# Tuning a nanobody against CysQ

The target is the 3'(2'),5'-bisphosphate nucleotidase CysQ from Alphaproteobacteria.

Target sequence: MAADPLLDVALRAALAGGQAAMRVYADPFEVTQKDDKTPVTEADLASERVIVGMLTKAFPDIPVVSEETVPDAGFASPAARFWVVDPLDGTKEFVARNGEFAVLIGLVENGRPVLGVVHGPAIGVTYAAHGPGTAMRRRNGGDFEPIRARTPGPKGIVVIHSRSHENSRRLAEYFQDKPILERQVCGSALKFGVLAAGDADFYPRFGTTMEWDTCAGQAVLEAAGGHVFGLDGKPLAYGKPGLKNDGFLAWGAKPAW

Starting nanobody, numbered sequentially along the chain: QVQLVESGGGLVQAGGSLRLSCAASRYTFSNNAVAWFRRAPGKEREFVAAISVLFGTTYYADSVKGRFTISRDHAKNTVSLQMNSLRPEDTAVYYCAIAEGYGRSSLPEGYNYWGQGTRVTVSA

All structures and binding effects here are computed estimates that only experiments could confirm.

## Trial 1: Thr57→Ser

The binder's Thr57, in CDR2, hydrogen-bonds to the backbone of target Ile123 and rests against Ile123, Gly124, Val125, Arg139 and Asn140. Should the binder carry Thr57→Ser, its predicted affinity will fall sharply. The variant cannot be placed reliably on the target. Serine keeps the hydroxyl but lacks the methyl, which probably supplies packing and helps orient the hydrogen bond.

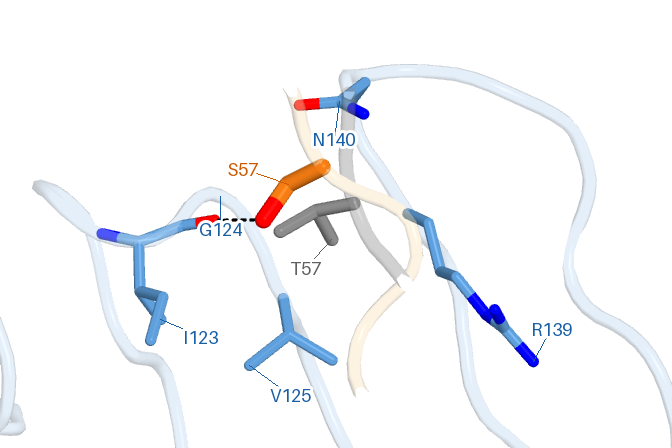
Thr57→Ser, with the old side chain gray, the new one orange, and target residues including Ile123, Val125 and Arg139 blue. These views use one predicted model apiece and draw its polar contacts as dashes; the text goes by what most predictions agree on, which may be fewer bonds.

## Trial 2: Arg104→Leu

In the binder's CDR3, Arg104 only grazes target Ala122. What Arg104→Leu does to predicted binding is strengthen it, and the change is kept. Leucine lightly touches target Ala122 and Ile123, although binder Tyr59 loses its contacts with both. A nonpolar side chain may suit this hydrophobic patch better than a long, charged one.

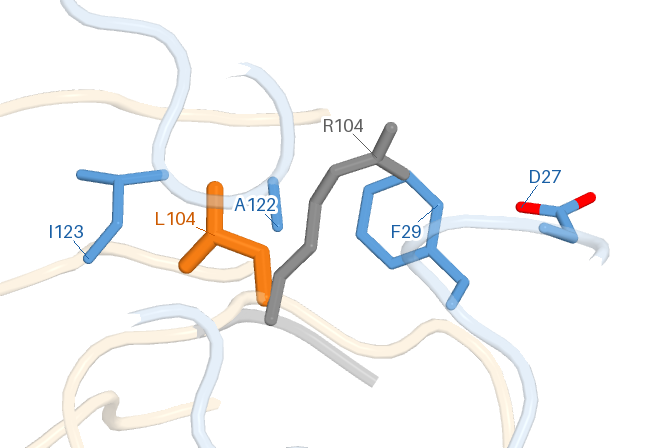
Arg104→Leu with target Asp27, Phe29, Ala122 and Ile123.

## Trial 3: Gly101→Ser

The binder's Gly101, in CDR3, brushes target Asn98, Glu100 and Arg163. Computed affinity after Gly101→Ser stands below that of the best design so far. Serine settles against target Asn98, but binder Tyr102 loses its backbone hydrogen bond to that residue. Glycine's flexibility may be what lets the backbones line up.

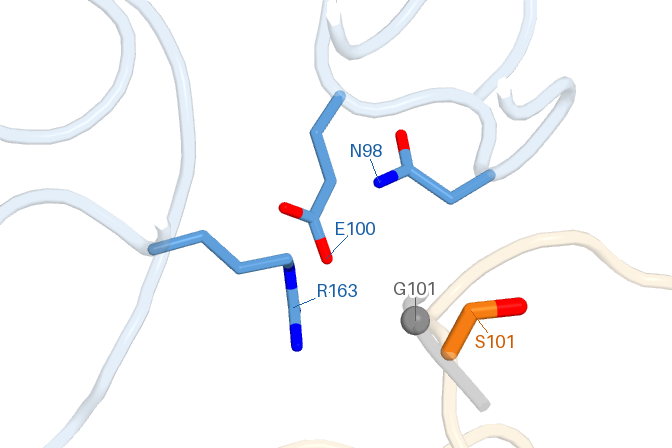
Gly101→Ser with target Asn98, Glu100 and Arg163.

## Trial 4: Ser105→Leu

The binder's Ser105, in CDR3, makes no lasting contact with the target. With Ser105→Leu, the binder may well bind far less avidly, according to the prediction. No dependable binding arrangement emerges, so contacts cannot explain the drop. The bulkier side chain might disturb the loop's shape.

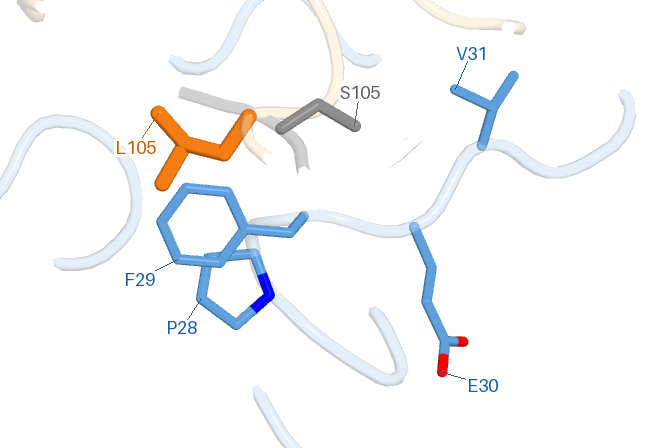
Ser105→Leu laid onto the earlier design's pose, with target Pro28, Phe29, Glu30 and Val31.

## Trial 5: Ser106→Ala

Next along CDR3, Ser106 also lacks a consistent partner on the target. Should the binder carry Ser106→Ala, its modelled affinity will rise, so this change is carried forward. Alanine now lies against target Phe29, whose aromatic ring plausibly suits a methyl better than a hydroxyl.

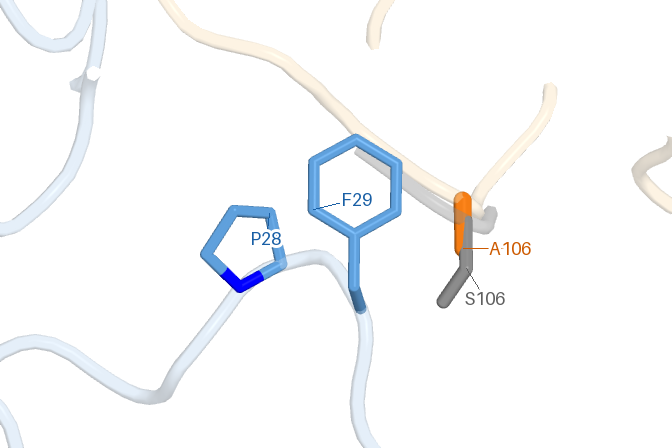
Ser106→Ala with target Pro28 and Phe29.

## Trial 6: Leu107→Pro

The binder's Leu107, in CDR3, makes glancing contact with target Pro28. What Leu107→Pro does to computed binding is weaken it greatly. Proline finds no stable contact, and binder Asn31 loses its hydrogen bond to the backbone of target Val185. Since proline restricts the backbone, its effect may spread to other loops in this design.

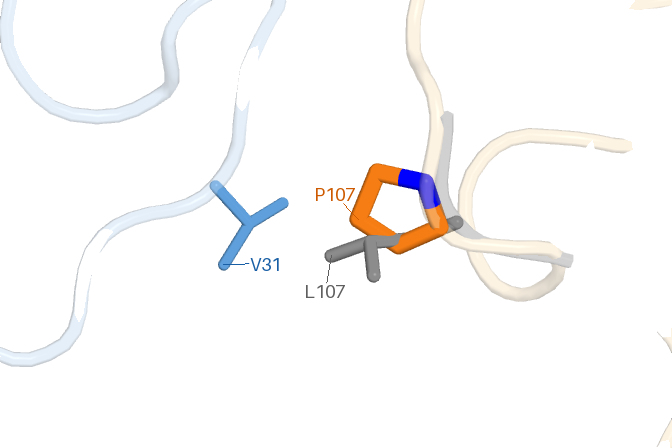
Leu107→Pro with target Val31, the old binder laid onto the new pose.

## Trial 7: Asn31→Ser/Glu100→Arg/Leu107→Pro

The binder's Asn31, in CDR1, leans on target Val185 and hydrogen-bonds to its backbone. In CDR3, the backbone of binder Glu100 bonds to target Arg163, and Leu107 skims target Pro28. Predicted affinity after these changes stands above that of the best design so far, and all three are kept.

Ser31 has no regular partner, Arg100 lies along target Arg97 and Asn98, and Pro107 brushes target Ala26 and Arg97. The proline that hurts alone is acceptable in this company. Arginine's new packing may compensate, but no single change can be credited.

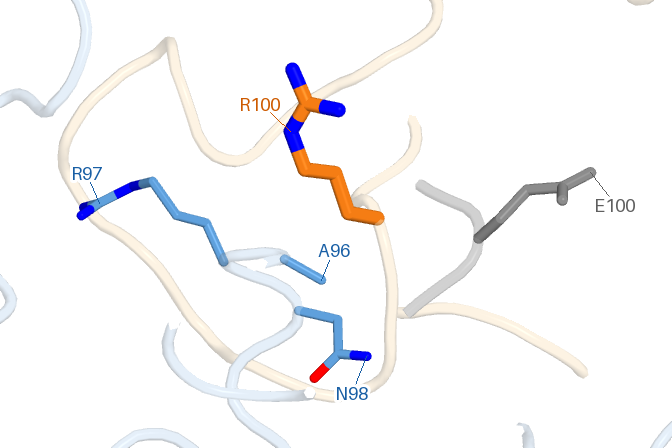
Glu100→Arg with target Ala96, Arg97 and Asn98.

## Trial 8: Arg100→Thr/Gly103→Tyr

The binder's Arg100 rests against target Arg97 and Asn98, while Gly103 shares a backbone hydrogen bond with that same Asn98. With Arg100→Thr/Gly103→Tyr, the modelled binder may well hold the target much less avidly.

Thr100 makes no sustained contact, Tyr103 meets target Tyr25, and the binder shifts. Backbone hydrogen bonds from binder Tyr102 to target Glu100 and from binder Leu104 to target Ala122 disappear. New CDR2 contacts apparently cannot make up for unseating CDR3.

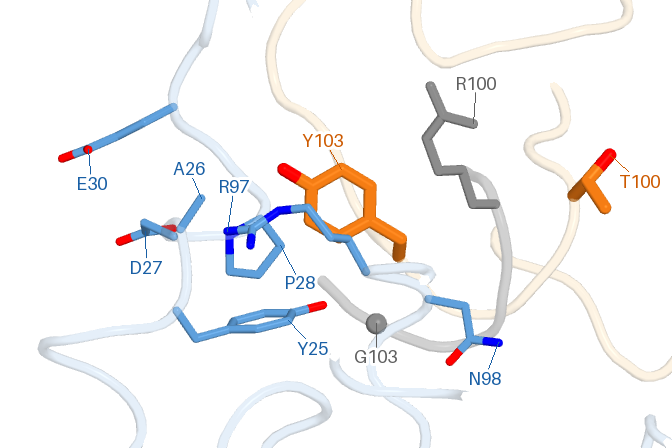
Arg100→Thr/Gly103→Tyr with target residues including Tyr25, Arg97 and Asn98.

## Trial 9: Phe29→Leu/Gly110→Ala

The binder's own Phe29, in CDR1, has no persistent target contact, and its Gly110, in CDR3, just reaches target Arg97. Should the binder carry Phe29→Leu/Gly110→Ala, its expected affinity will rise, and both changes stay. Neither new residue steadily touches the target, so contacts do not explain the gain. An effect on loop shape is possible.

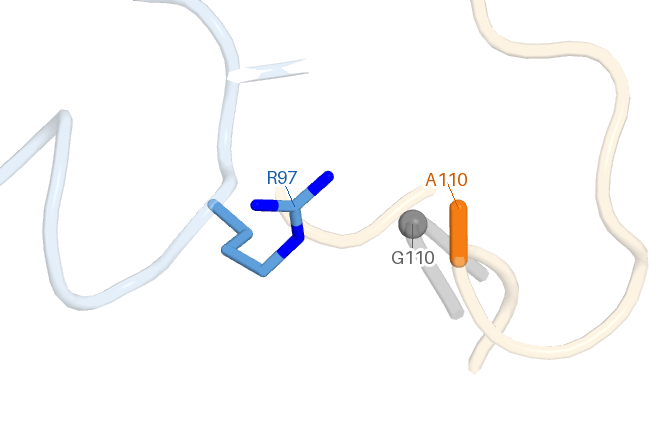
Gly110→Ala with target Arg97.

## Trial 10: Phe55→Trp

The binder's Phe55, in CDR2, nestles among target Ile123, Val125, Cys186, Leu190 and Val194. What Phe55→Trp does to predicted binding is weaken it severely.

Tryptophan keeps target Ile123 and Val125 and hydrogen-bonds to Tyr127, but gives up the rest of the pocket. The binder moves, and although its Leu54 gains contacts, its Thr58 loses hydrogen bonding to target Asn140. The larger ring probably cannot sit as deeply.

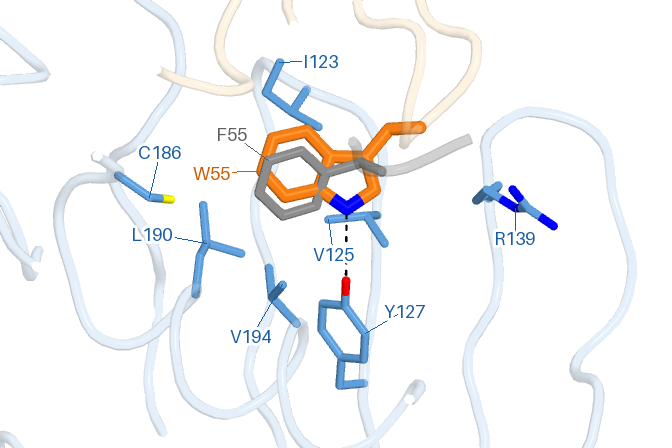
Phe55→Trp with target residues including Ile123, Val125, Tyr127 and Leu190.

## Trial 11: Gly56→Ser/Gly101→Asn/Gly103→Pro

Of these binder glycines, Gly56 in CDR2 grazes target Arg139 and Asn140, Gly101 brushes target Asn98, Glu100 and Arg163, and Gly103 bonds to the Asn98 backbone. Modelled affinity after the changes stands far below that of the best design so far.

The pose moves, leaving Ser56 and Asn101 with light contacts and Pro103 with none that last. Binder Arg100 also ends up near the like-charged target Arg163. Proline's rigidity and missing backbone NH could disrupt pairing with Asn98, though its effect is not isolated.

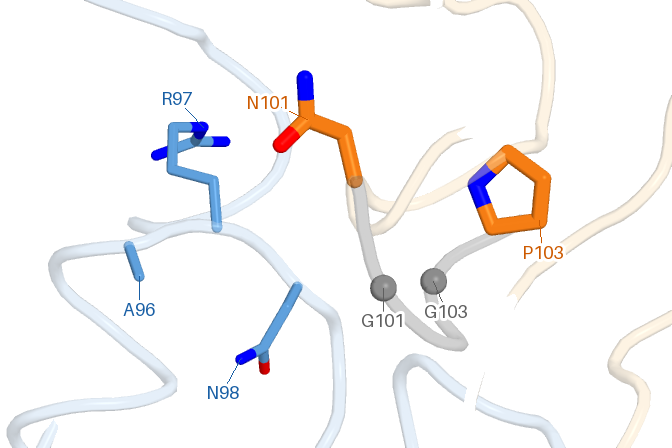
Gly101→Asn/Gly103→Pro with target Ala96, Arg97 and Asn98, the old binder laid onto the new pose.

## Trial 12: Leu54→Ser/Arg100→Glu/Gly101→Asn

The binder's Leu54, in CDR2, sits against target Val194, Arg100 leans on target Asn98, and Gly101 lightly touches target Asn98, Glu100 and Arg163. With these changes, the binder may well bind far less avidly, the calculation suggests. It has no trustworthy placement on the target. Lost hydrophobic packing, reversed charge and a less flexible loop could each contribute.

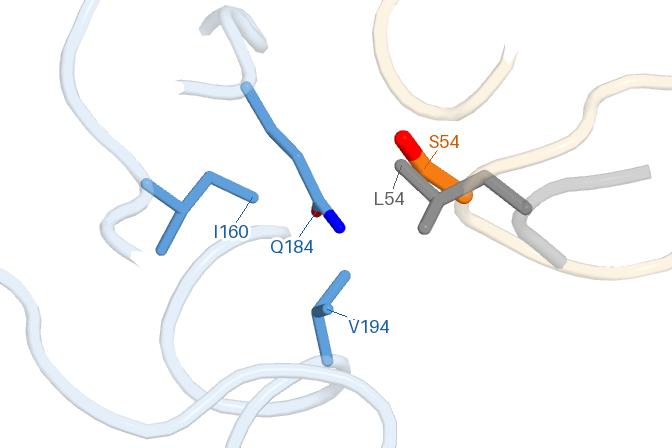
Leu54→Ser with target Ile160, Gln184 and Val194.

## Trial 13: Leu54→Pro/Phe55→Tyr/Thr57→Asp

In the binder's CDR2, Leu54 covers target Val194, Phe55 fills the hydrophobic pocket, and Thr57 bonds to the backbone of target Ile123. Should the binder carry all three changes, its computed affinity will fall steeply. No convincing complex results. Adding a hydroxyl and a charge at a largely nonpolar surface is probably costly, and proline may distort the loop, but these effects cannot be separated.

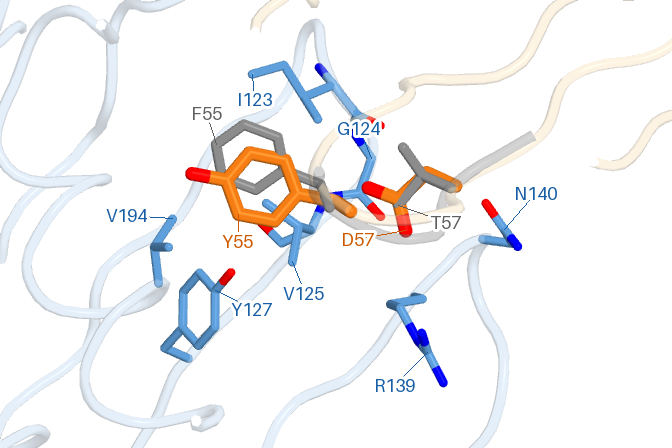
Phe55→Tyr/Thr57→Asp laid onto the earlier design's pose, with target residues including Ile123, Val125, Arg139 and Val194.

## Trial 14: Thr57→Ala

The binder's Thr57 still hydrogen-bonds to target Ile123 and fits against it, Val125, Arg139 and Asn140. What Thr57→Ala does to modelled binding is weaken it greatly.

Alanine only skims target Ile123 and Arg139. Binder Gly56 gains a backbone hydrogen bond to target Arg139, but binder Thr58 loses its side-chain bond to target Asn140. Together with the serine result, this suggests that the site needs threonine's full shape, probably along with its hydroxyl.

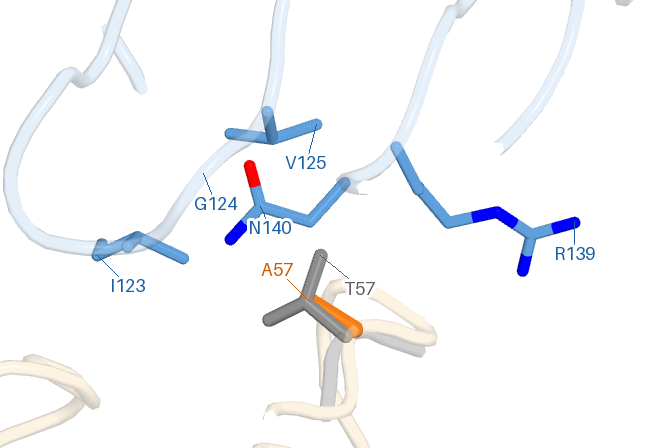
Thr57→Ala with target Ile123, Gly124, Val125, Arg139 and Asn140.

## Trial 15: Phe55→Leu

The binder's Phe55 spans target Ile123, Val125, Cys186, Leu190 and Val194. Expected affinity after Phe55→Leu stands far below that of the best design so far.

Leucine retains only target Ile123, and the binder repositions. Its Arg100 gains a salt bridge to target Glu166, but its Tyr102 and Gly103 lose their backbone bonds to target Asn98. Hydrophobicity alone seems insufficient without phenylalanine's size and flat shape.

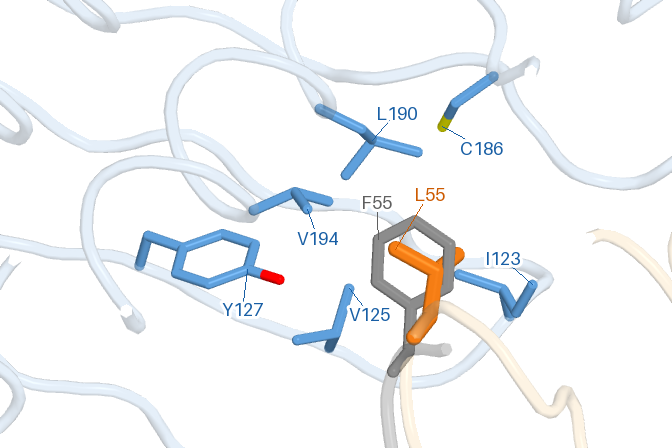
Phe55→Leu with target residues including Ile123, Val125, Cys186, Leu190 and Val194.

## The best design and what CysQ wants

The overall best design comes from trial 9: QVQLVESGGGLVQAGGSLRLSCAASRYTLSSNAVAWFRRAPGKEREFVAAISVLFGTTYYADSVKGRFTISRDHAKNTVSLQMNSLRPEDTAVYYCAIARGYGLSAPPEAYNYWGQGTRVTVSA

It carries Phe29→Leu/Asn31→Ser/Glu100→Arg/Arg104→Leu/Ser106→Ala/Leu107→Pro/Gly110→Ala and is predicted to bind far better than the starting nanobody, with a confidently modelled interface.

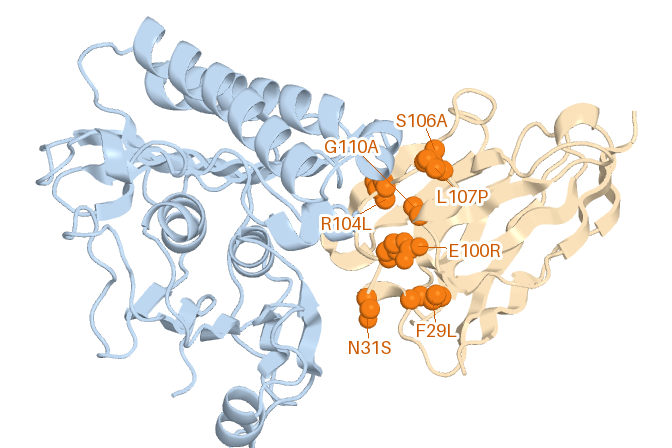
The final complex, with the target pale blue, the binder pale orange and the changed side chains as orange spheres.

The predictions favor a closely fitted CDR2. Binder Phe55 fills the pocket formed by target Ile123, Val125, Cys186, Leu190 and Val194, with hydrophobic Leu54 alongside. Binder Thr57 combines packing with a hydrogen bond to the target's Ile123 backbone, and Thr58 bonds to target Asn140.

In CDR3, they favor keeping Gly101, Tyr102 and Gly103, a stretch that pairs with the backbone of target Asn98 and sets the tyrosine against target Glu100, Ile123 and Cys186. Nonpolar residues suit the positions nearby, with Leu104 beside target Ile123 and a small alanine at 106. Binder Arg100 rests on target Asn98, though its support comes only from combined changes.

The predictions argue against a larger or smaller residue at binder position 55, trimming Thr57, replacing the CDR3 glycines at 101 and 103, or putting leucine at 105. Proline at 107 is favored only with its accompanying changes. Above all, they disfavor gaining a hydrogen bond or salt bridge at the cost of the pocket fit or the backbone pairing.